User: The target is a bacterial PqqD family protein.

Target sequence: MEFKRHVKWRTEKFGAVIFETLKEKLFITNDIGADILKGIGEGKAADEIVRELAEIYNCDKAVIQKDVNEYIASLTQNGIIAGETE

Starting nanobody, numbered sequentially along its chain: QVQLQESGGGSVQAGGSLTLSCAASGYTDSIYLVGWFRQAPGKENEGVAAIRWRSGTTTYADSVKGRFTISRDNAKDTVYLRMNSLKPEDTAIYYCASAGSFGGRPIVEMYWGQGTQVTVSS

Predicted starting complex, target first:
């Protein structure tokens, strides 16, 4: 997974803001979403992101997996990321 | 849907002040967050300040902390950006944007206004 060339994002106190400059779209996300964006920016695969977040939040891996899957699907649908999600 | 209209832009000398307004209309009860963003010529879009609609909680970019204040007038569904101690680097088109609640969704699209020009001369 990687961000598309026309995408920029920044952490905020509420989570993060995502700019998609080709279609001129702006998005917001929550704190968990900001952590997922960080993992993607570091080149991590979805399963690595899930494992790390489950540990950080001391939370059931299945719950985190669901959130990460939904987030990745949403990013893909909105043209924010590209590449294989395997 | 929410419609946004910015106003209050203009030209001012460095050290001066301006107040921008963002009037919201339409389904304003659905607003979760309103933010100000800016784009200078040849530069990226940058978030400036944001306010949570209900709580009034504010956030600021480091570049404007202590100089800019975001506020909301609940009676008019209007958000203000008071800009003091303006610098030439603050020259940009300023955009207001709003987002509705997440509603269980992980990401929410914000909707832009048309923008208002701020020019700060030295």
């Amino acid at each position: 997974m990687e961000f598309k060339r026309h995408v920029k994002w920044r952490t905020e106190k509420f989570g993060a803001v995502i700019f998609e400059t080709l279609k001129e779209k702006l998005f917001i996300t929550n704190d968990i979403g900001a952590d997922i964006l960080k993992g993607i920016g570091e080149g991590k695969a979805a399963d690595e992101i899930v494992r790390e977040l489950a540990e950080i939040y001391n939370c059931d891996k299945a719950v985190i997996q669901k959130d990460v899957n939904e987030y990745i699907a949403s990013l893909t649908q909105n043209g924010i990321i590209a590449g294989e999600t395997e | 849907q929410v419609q946004l209209q910015e106003s209050g832009g203009g030209s001012v000398q460095a050290g001066g002040s301006l107040t921008l307004s963002c009037a919201a209309s339409g389904y304003t009860d659905s607003i979760y967050l309103v933010g100000w963003f800016r784009q200078a010529p040849g530069k990226e879009n940058e978030g400036v300040a944001a306010i949570r609609w209900r709580s009034g909680t504010t956030t600021y970019a480091d570049s404007v902390k202590g100089r800019f204040t975001i506020s909301r007038d609940n009676a008019k569904d209007t958000v203000y950006l008071r800009m003091n101690s303006l610098k030439p680097e603050d020259t940009a088109i300023y955009y207001c944007a709003s987002a509705g609640s997440f509603g269980g969704r992980p990401i929410v699209e914000m909707y832009w206004g048309q923008g208002t020009q701020v020019t700060v001369s030295s």

Model: All structures and outcomes here are computed predictions, untested by experiment.

User: What happens on changing the binder's Ile107 to Trp?

Model: Ile107, in CDR3, rests against the target's Phe27. The candidate scores below the starting design, which remains the current lead. No reliable bound arrangement emerges, so it is only an inference that the indole is too bulky.

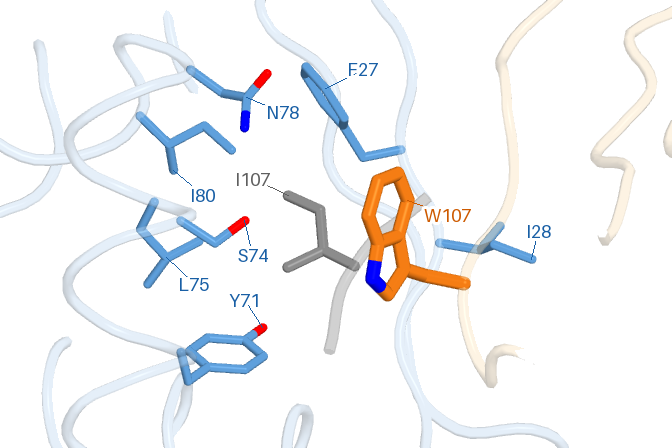
Ile107 to Trp overlaid on the earlier pose, with the old side chain gray, the new one orange and target residues, including Phe27 and Tyr71, blue. The close-ups each come from a single predicted structure, whose polar contacts are dashed; the description keeps to bonds found in a majority of the models.

User: What about Thr59 to Tyr with Pro106 to Leu?

Model: Thr59 in CDR2 grazes the target's Glu12 and Lys13. Pro106 in CDR3 touches target Tyr71 and makes a backbone hydrogen bond to target Thr29. The pair is predicted to stabilize the complex greatly and becomes the current lead. Tyr59 lies against target Lys13 and Phe14, while Leu106 meets target Ile32, Asp67 and Tyr71 and bonds backbone to backbone with target Asn30. Both probably bury more surface, though their shares cannot be separated here.

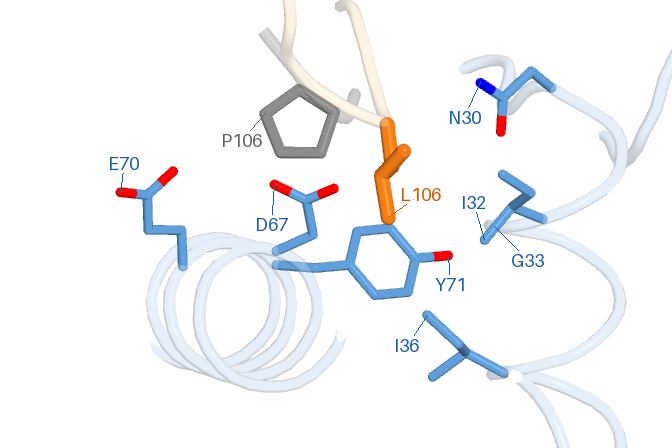
Pro106 to Leu, with target Asn30, Ile32, Asp67 and Tyr71.

User: And Val108 to Tyr?

Model: Val108 in CDR3 touches the target's Ile28, and their backbones share a hydrogen bond. The candidate scores about level with the current lead, so valine stays. Tyrosine keeps both interactions while contacts elsewhere come and go, suggesting that the ring adds little to the backbone pairing.

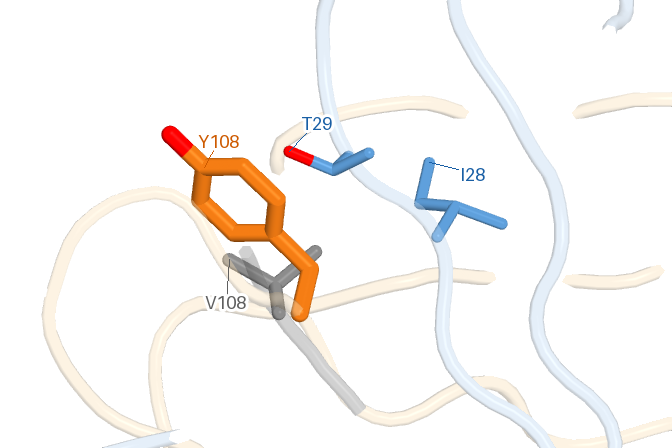
Val108 to Tyr, with target Ile28 and Thr29.

User: How do Ala50 to Phe, Ser101 to Asp and Arg105 to Lys fare together?

Model: Ala50 in CDR2 brushes the target's Phe14. In CDR3, Ser101 has no lasting contact and Arg105 just reaches target Asn30. This is a better predicted binder, and all three edits enter the current lead. Phe50 sits against target Phe14, while Asp101 and Lys105 hold no steady contact. Aromatic packing is the likeliest explanation, although that edit is not isolated.

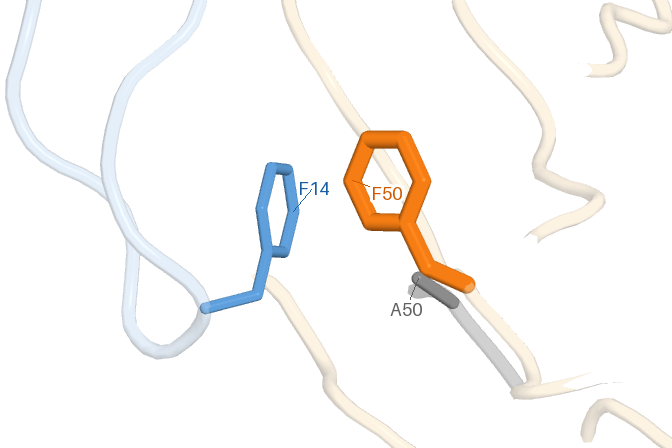
Ala50 to Phe, with target Phe14.

User: What about Tyr59 to Arg with Leu106 to His?

Model: In the current lead, Tyr59 touches target Lys13 and Phe14, and Leu106 touches target Ile32 and Tyr71. The candidate is inferior by the score and is set aside. Arg59 loses target Phe14, while His106 adds hydrogen bonds to target Asn30 and Asp67. Those bonds may not repay burying a polar ring, or arginine may sit poorly beside the target's positive Lys13.

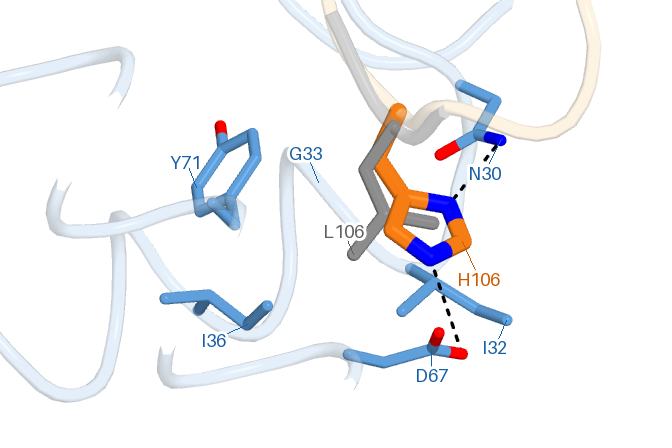
Leu106 to His, with target Asn30, Ile32, Asp67 and Tyr71.

User: And Glu109 to Gln?

Model: Glu109 in CDR3 lies along the target's Phe27. Predicted binding is essentially unchanged, and glutamate stays. Glutamine makes the same contact, so the charge seems dispensable.

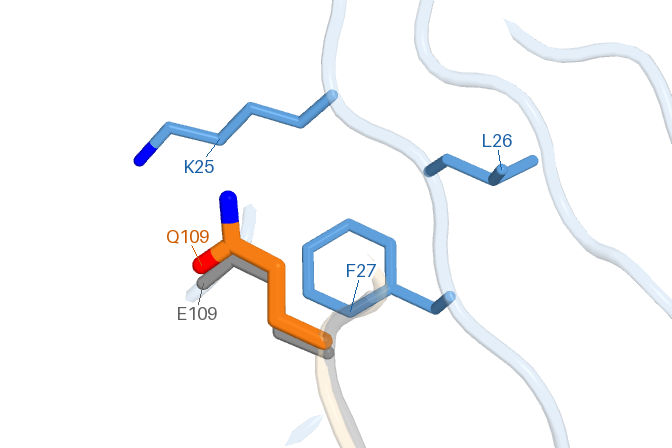
Glu109 to Gln, with target Lys25, Leu26 and Phe27.

User: What does Leu106 to Gly do?

Model: Leu106 contacts the target's Ile32 and Tyr71. The candidate is predicted to bind more weakly, so leucine stays. Glycine makes a backbone hydrogen bond to target Thr29 but loses both packing contacts. It probably leaves that nonpolar surface uncovered and may loosen the loop.

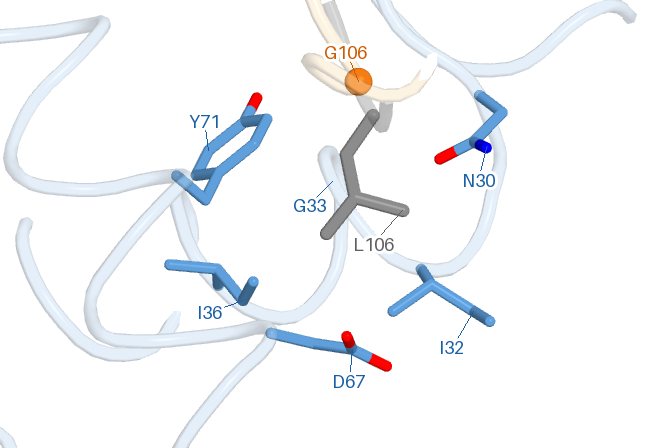
Leu106 to Gly, with target Ile32 and Tyr71.

User: How about Leu33 to Tyr, Ile107 to Phe and Met110 to Asp?

Model: Leu33 in CDR1 touches target Phe14 and Ile28, and Ile107 touches target Phe27, Thr29 and Tyr71. Met110 in CDR3 covers target Leu26 and Ile28, pairing backbones with the former. The candidate scores far below the current lead and is dropped. Its placement is too uncertain to read contacts. The rings may crowd the interface and aspartate may bury a charge, but no single edit can be blamed.

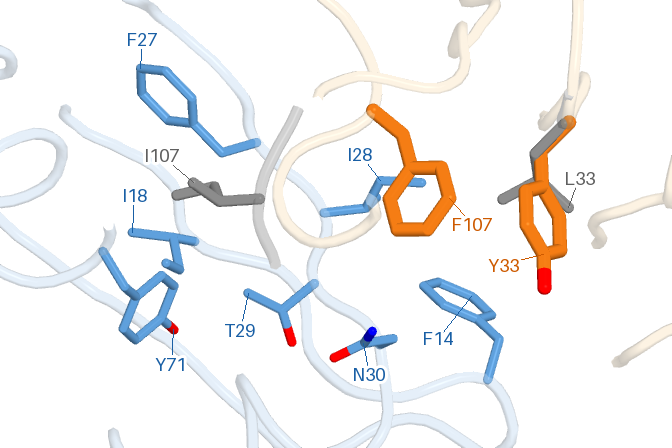
Ile107 to Phe and Leu33 to Tyr overlaid on the earlier pose, with target Phe14, Phe27, Ile28 and Tyr71.

User: What about reverting Tyr59 to Thr?

Model: Tyr59 rests on the target's Lys13 and Phe14. The two designs are comparable by the score, and tyrosine stays. Thr59 keeps only the lysine contact, while the binder's Phe50 picks up target Glu12. This suggests that Leu106 supplies most of the earlier large gain, though Phe50 may now compensate for the missing ring.

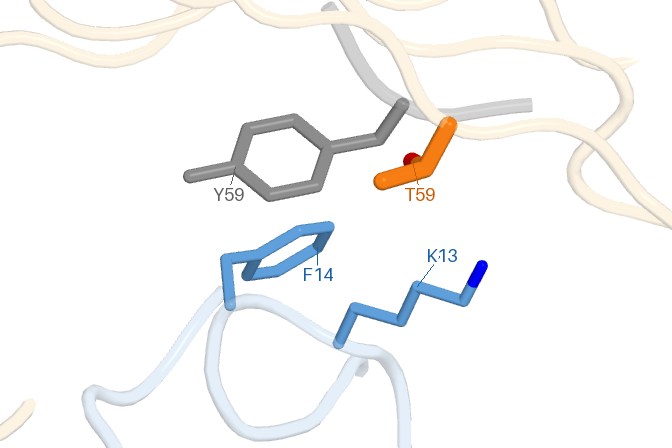
Tyr59 to Thr, with target Lys13 and Phe14.

User: And Leu33 to Tyr with Ile107 to Thr?

Model: Leu33 bridges target Phe14 and Ile28, while Ile107 meets target Phe27, Thr29 and Tyr71. These edits are predicted to destabilize the complex greatly and are not kept. Tyr33 loses target Phe14, and Thr107 loses target Phe27. Either lost hydrophobic contact could matter. Both candidates carrying Tyr33 fare very poorly, which casts suspicion on it without isolating it.

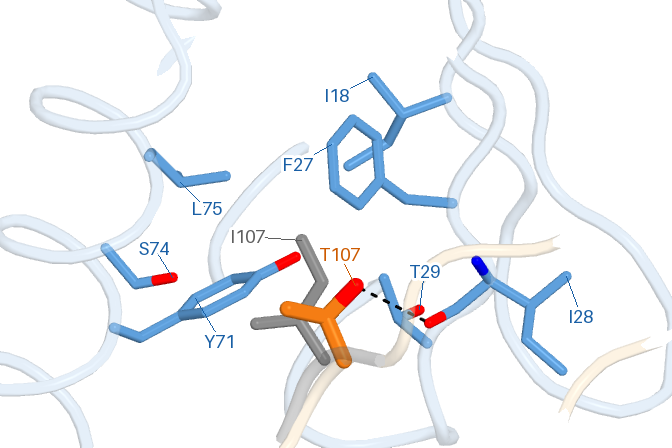
Ile107 to Thr, with target Phe27, Thr29 and Tyr71.

User: What does Lys105 to Asn do?

Model: Lys105 has no persistent partner on the target. The candidate is an equivalent predicted binder, leaving the current lead in place. Asn105 only skims target Glu70 and Ser74, so this position seems peripheral.

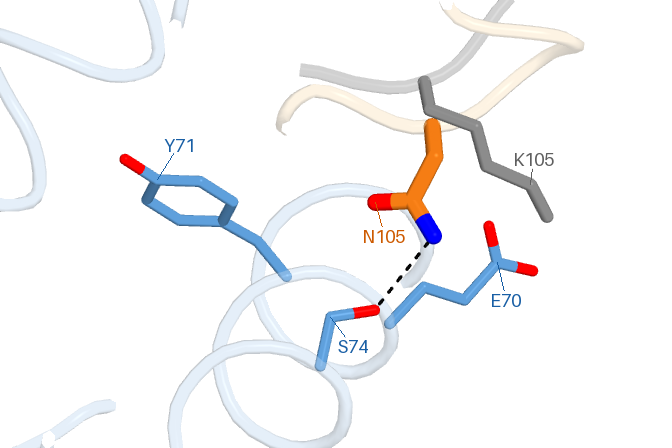
Lys105 to Asn, with target Glu70, Tyr71 and Ser74.

User: How about Tyr32 to Phe, Leu106 to Pro and Val108 to Ser?

Model: Tyr32 in CDR1 and Val108 both touch target Ile28, and Leu106 touches target Ile32 and Tyr71. The result is a much poorer predicted binder and is discarded. Phe32 keeps its contact. Pro106 meets target Tyr71 and Ser74 but misses target Ile32, and Ser108 retains only the backbone bond to target Ile28. Reduced nonpolar packing at these two CDR3 positions is a plausible cause.

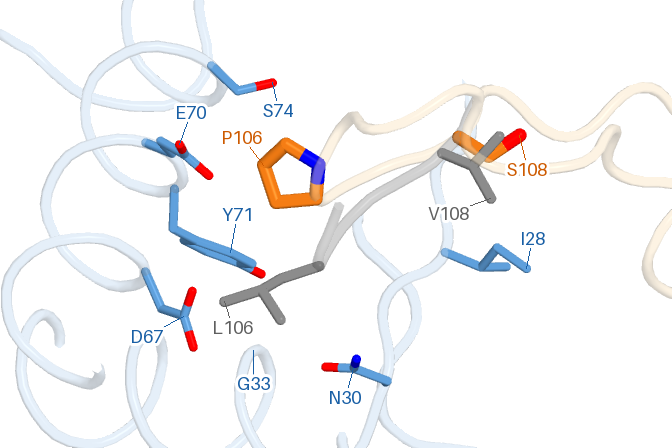
Leu106 to Pro and Val108 to Ser, with target Ile28, Tyr71 and Ser74.

User: And Tyr59 to Glu with Ile107 to Leu?

Model: Tyr59 contacts target Lys13 and Phe14, and Ile107 contacts target Phe27, Thr29 and Tyr71. Predicted stability hardly moves, and neither edit is kept. Glu59 hydrogen bonds to the backbone of target Lys13 and Phe14, perhaps offset by repulsion from target Glu12. Leu107 meets target Phe27, Tyr71, Ser74 and Leu75, suggesting that a similarly sized aliphatic side chain can substitute.

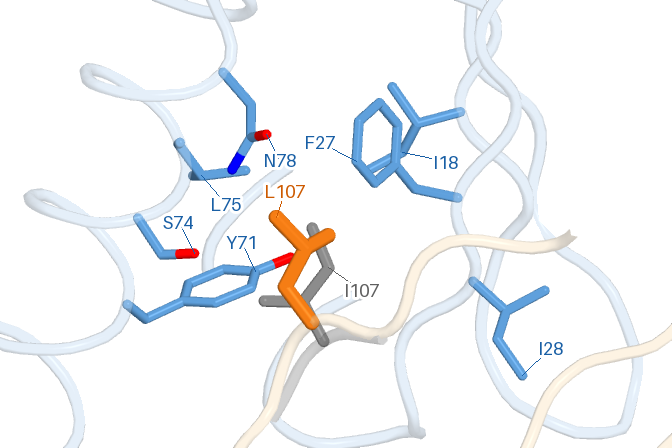
Ile107 to Leu, with target Phe27, Tyr71, Ser74 and Leu75.

User: What about Asp29 to Ser with Phe102 to Leu?

Model: Asp29 in CDR1 makes no lasting contact, whereas Phe102 in CDR3 covers target Ile28 and Thr29. The candidate scores below the current lead and is dropped. Ser29 is likewise unengaged, and Leu102 scarcely reaches target Ile28. Leucine's shorter reach is the likelier cause.

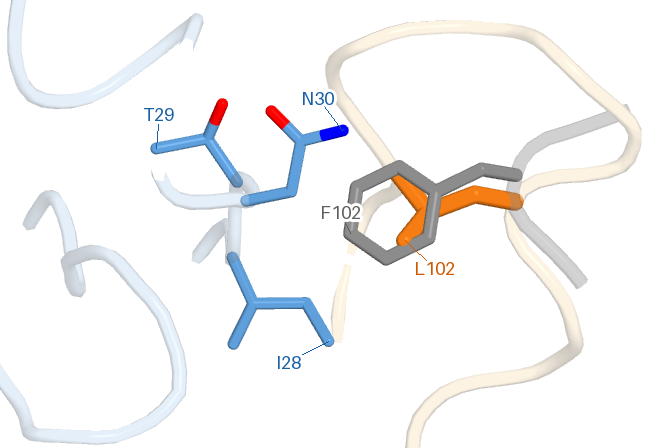
Phe102 to Leu, with target Ile28 and Thr29.

User: How do Leu33 to Asp, Phe50 to Met and Tyr59 to Glu fare?

Model: All three old residues touch target Phe14, with Leu33 also on target Ile28 and Tyr59 on target Lys13. The candidate is predicted to bind far more weakly, so the current lead stands. Met50 and Glu59 preserve their positions' contacts, but Asp33 disengages, and the binder's Tyr32, Ala99 and Val108 stop packing against target Ile28. Since Glu59 is tolerated in an earlier candidate, the charge at hydrophobic position 33 is the main suspect.

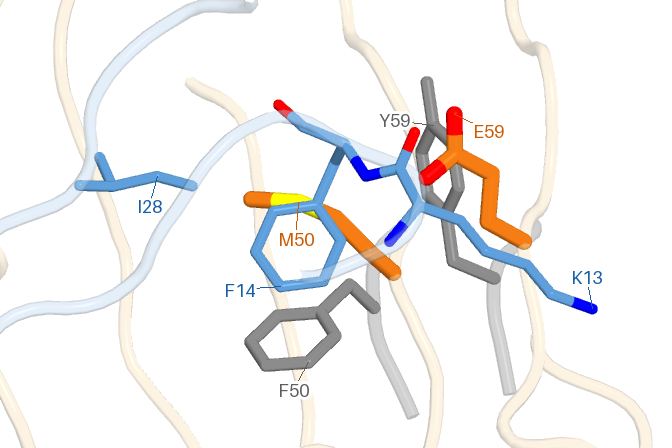
Tyr59 to Glu and Phe50 to Met, with target Lys13, Phe14 and Ile28.

User: And Phe102 to Met?

Model: Phe102 lies over the target's Ile28 and Thr29. The candidate scores on a par with the current lead, and phenylalanine stays. Methionine holds both contacts, unlike leucine, so nonpolar reach appears to matter more than aromaticity.

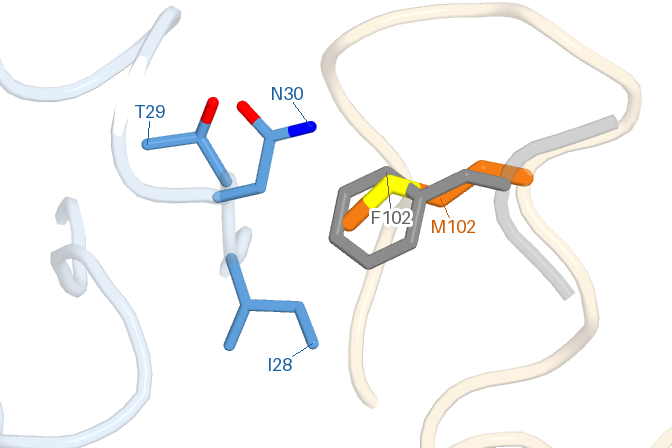
Phe102 to Met, with target Ile28 and Thr29.

User: What does Ala97 to Met do?

Model: Ala97, at the base of CDR3, grazes the target's Leu26. The candidate is predicted to bind more tightly and becomes the current lead. Met97 only brushes target Ile28. Elsewhere, binder Met110 gains target Val17, binder Phe37 loses target Leu26, and binder Glu44 loses its salt bridge to target Lys8. Local repacking may help, but the contacts do not clearly explain the gain.

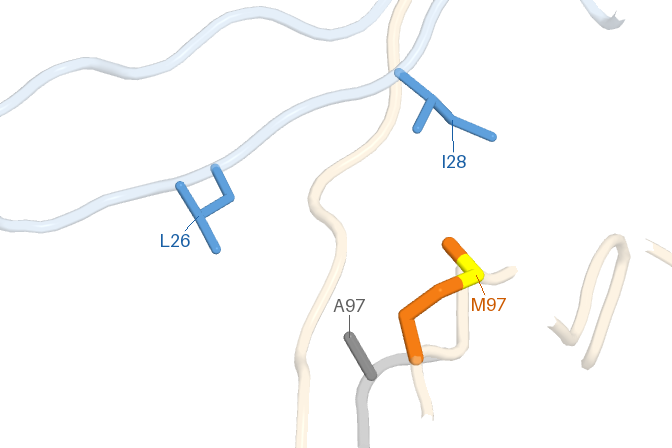
Ala97 to Met, with target Leu26 and Ile28.

User: Which design is best overall?

Model: The current lead scores far above the start. It carries Ala50 to Phe, Thr59 to Tyr, Ala97 to Met, Ser101 to Asp, Arg105 to Lys and Pro106 to Leu, and its interface is predicted with confidence.

Final sequence: QVQLQESGGGSVQAGGSLTLSCAASGYTDSIYLVGWFRQAPGKENEGVAFIRWRSGTTYYADSVKGRFTISRDNAKDTVYLRMNSLKPEDTAIYYCMSAGDFGGKLIVEMYWGQGTQVTVSS

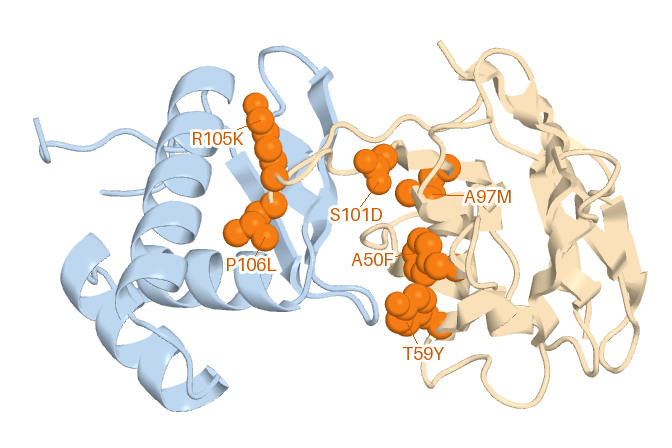
The whole final complex, with the target pale blue, the binder pale orange and side chains that differ from the start as orange spheres.

User: What does this target want from a binder?

Model: The predictions favor a CDR3 that pairs its backbone, at binder positions 108 and 110, with the target strand from Leu26 to Ile28 and surrounds it with nonpolar side chains. They favor leucine at 106 against the target's helical Tyr71, isoleucine or leucine at 107 against target Phe27, and phenylalanine or methionine at 102. Valine or tyrosine serves at 108, Met110 covers the strand, and methionine is preferred to alanine at 97.

Around target Phe14, the favored designs place the binder's Leu33 and Phe50, while its framework residues Phe37 and Trp112 cover target Val17, Phe19 and Leu26. Binder positions 59, 105 and 109 appear more permissive.

The predictions disfavor tryptophan at 107 and glycine at 106. Less certainly, because the edits come in groups, they also disfavor tyrosine or aspartate at 33, leucine at 102, proline or histidine at 106, phenylalanine or threonine at 107, serine at 108 and aspartate at 110. Overall, they favor hydrophobic side chains sized to their sites, with charges kept off the nonpolar center.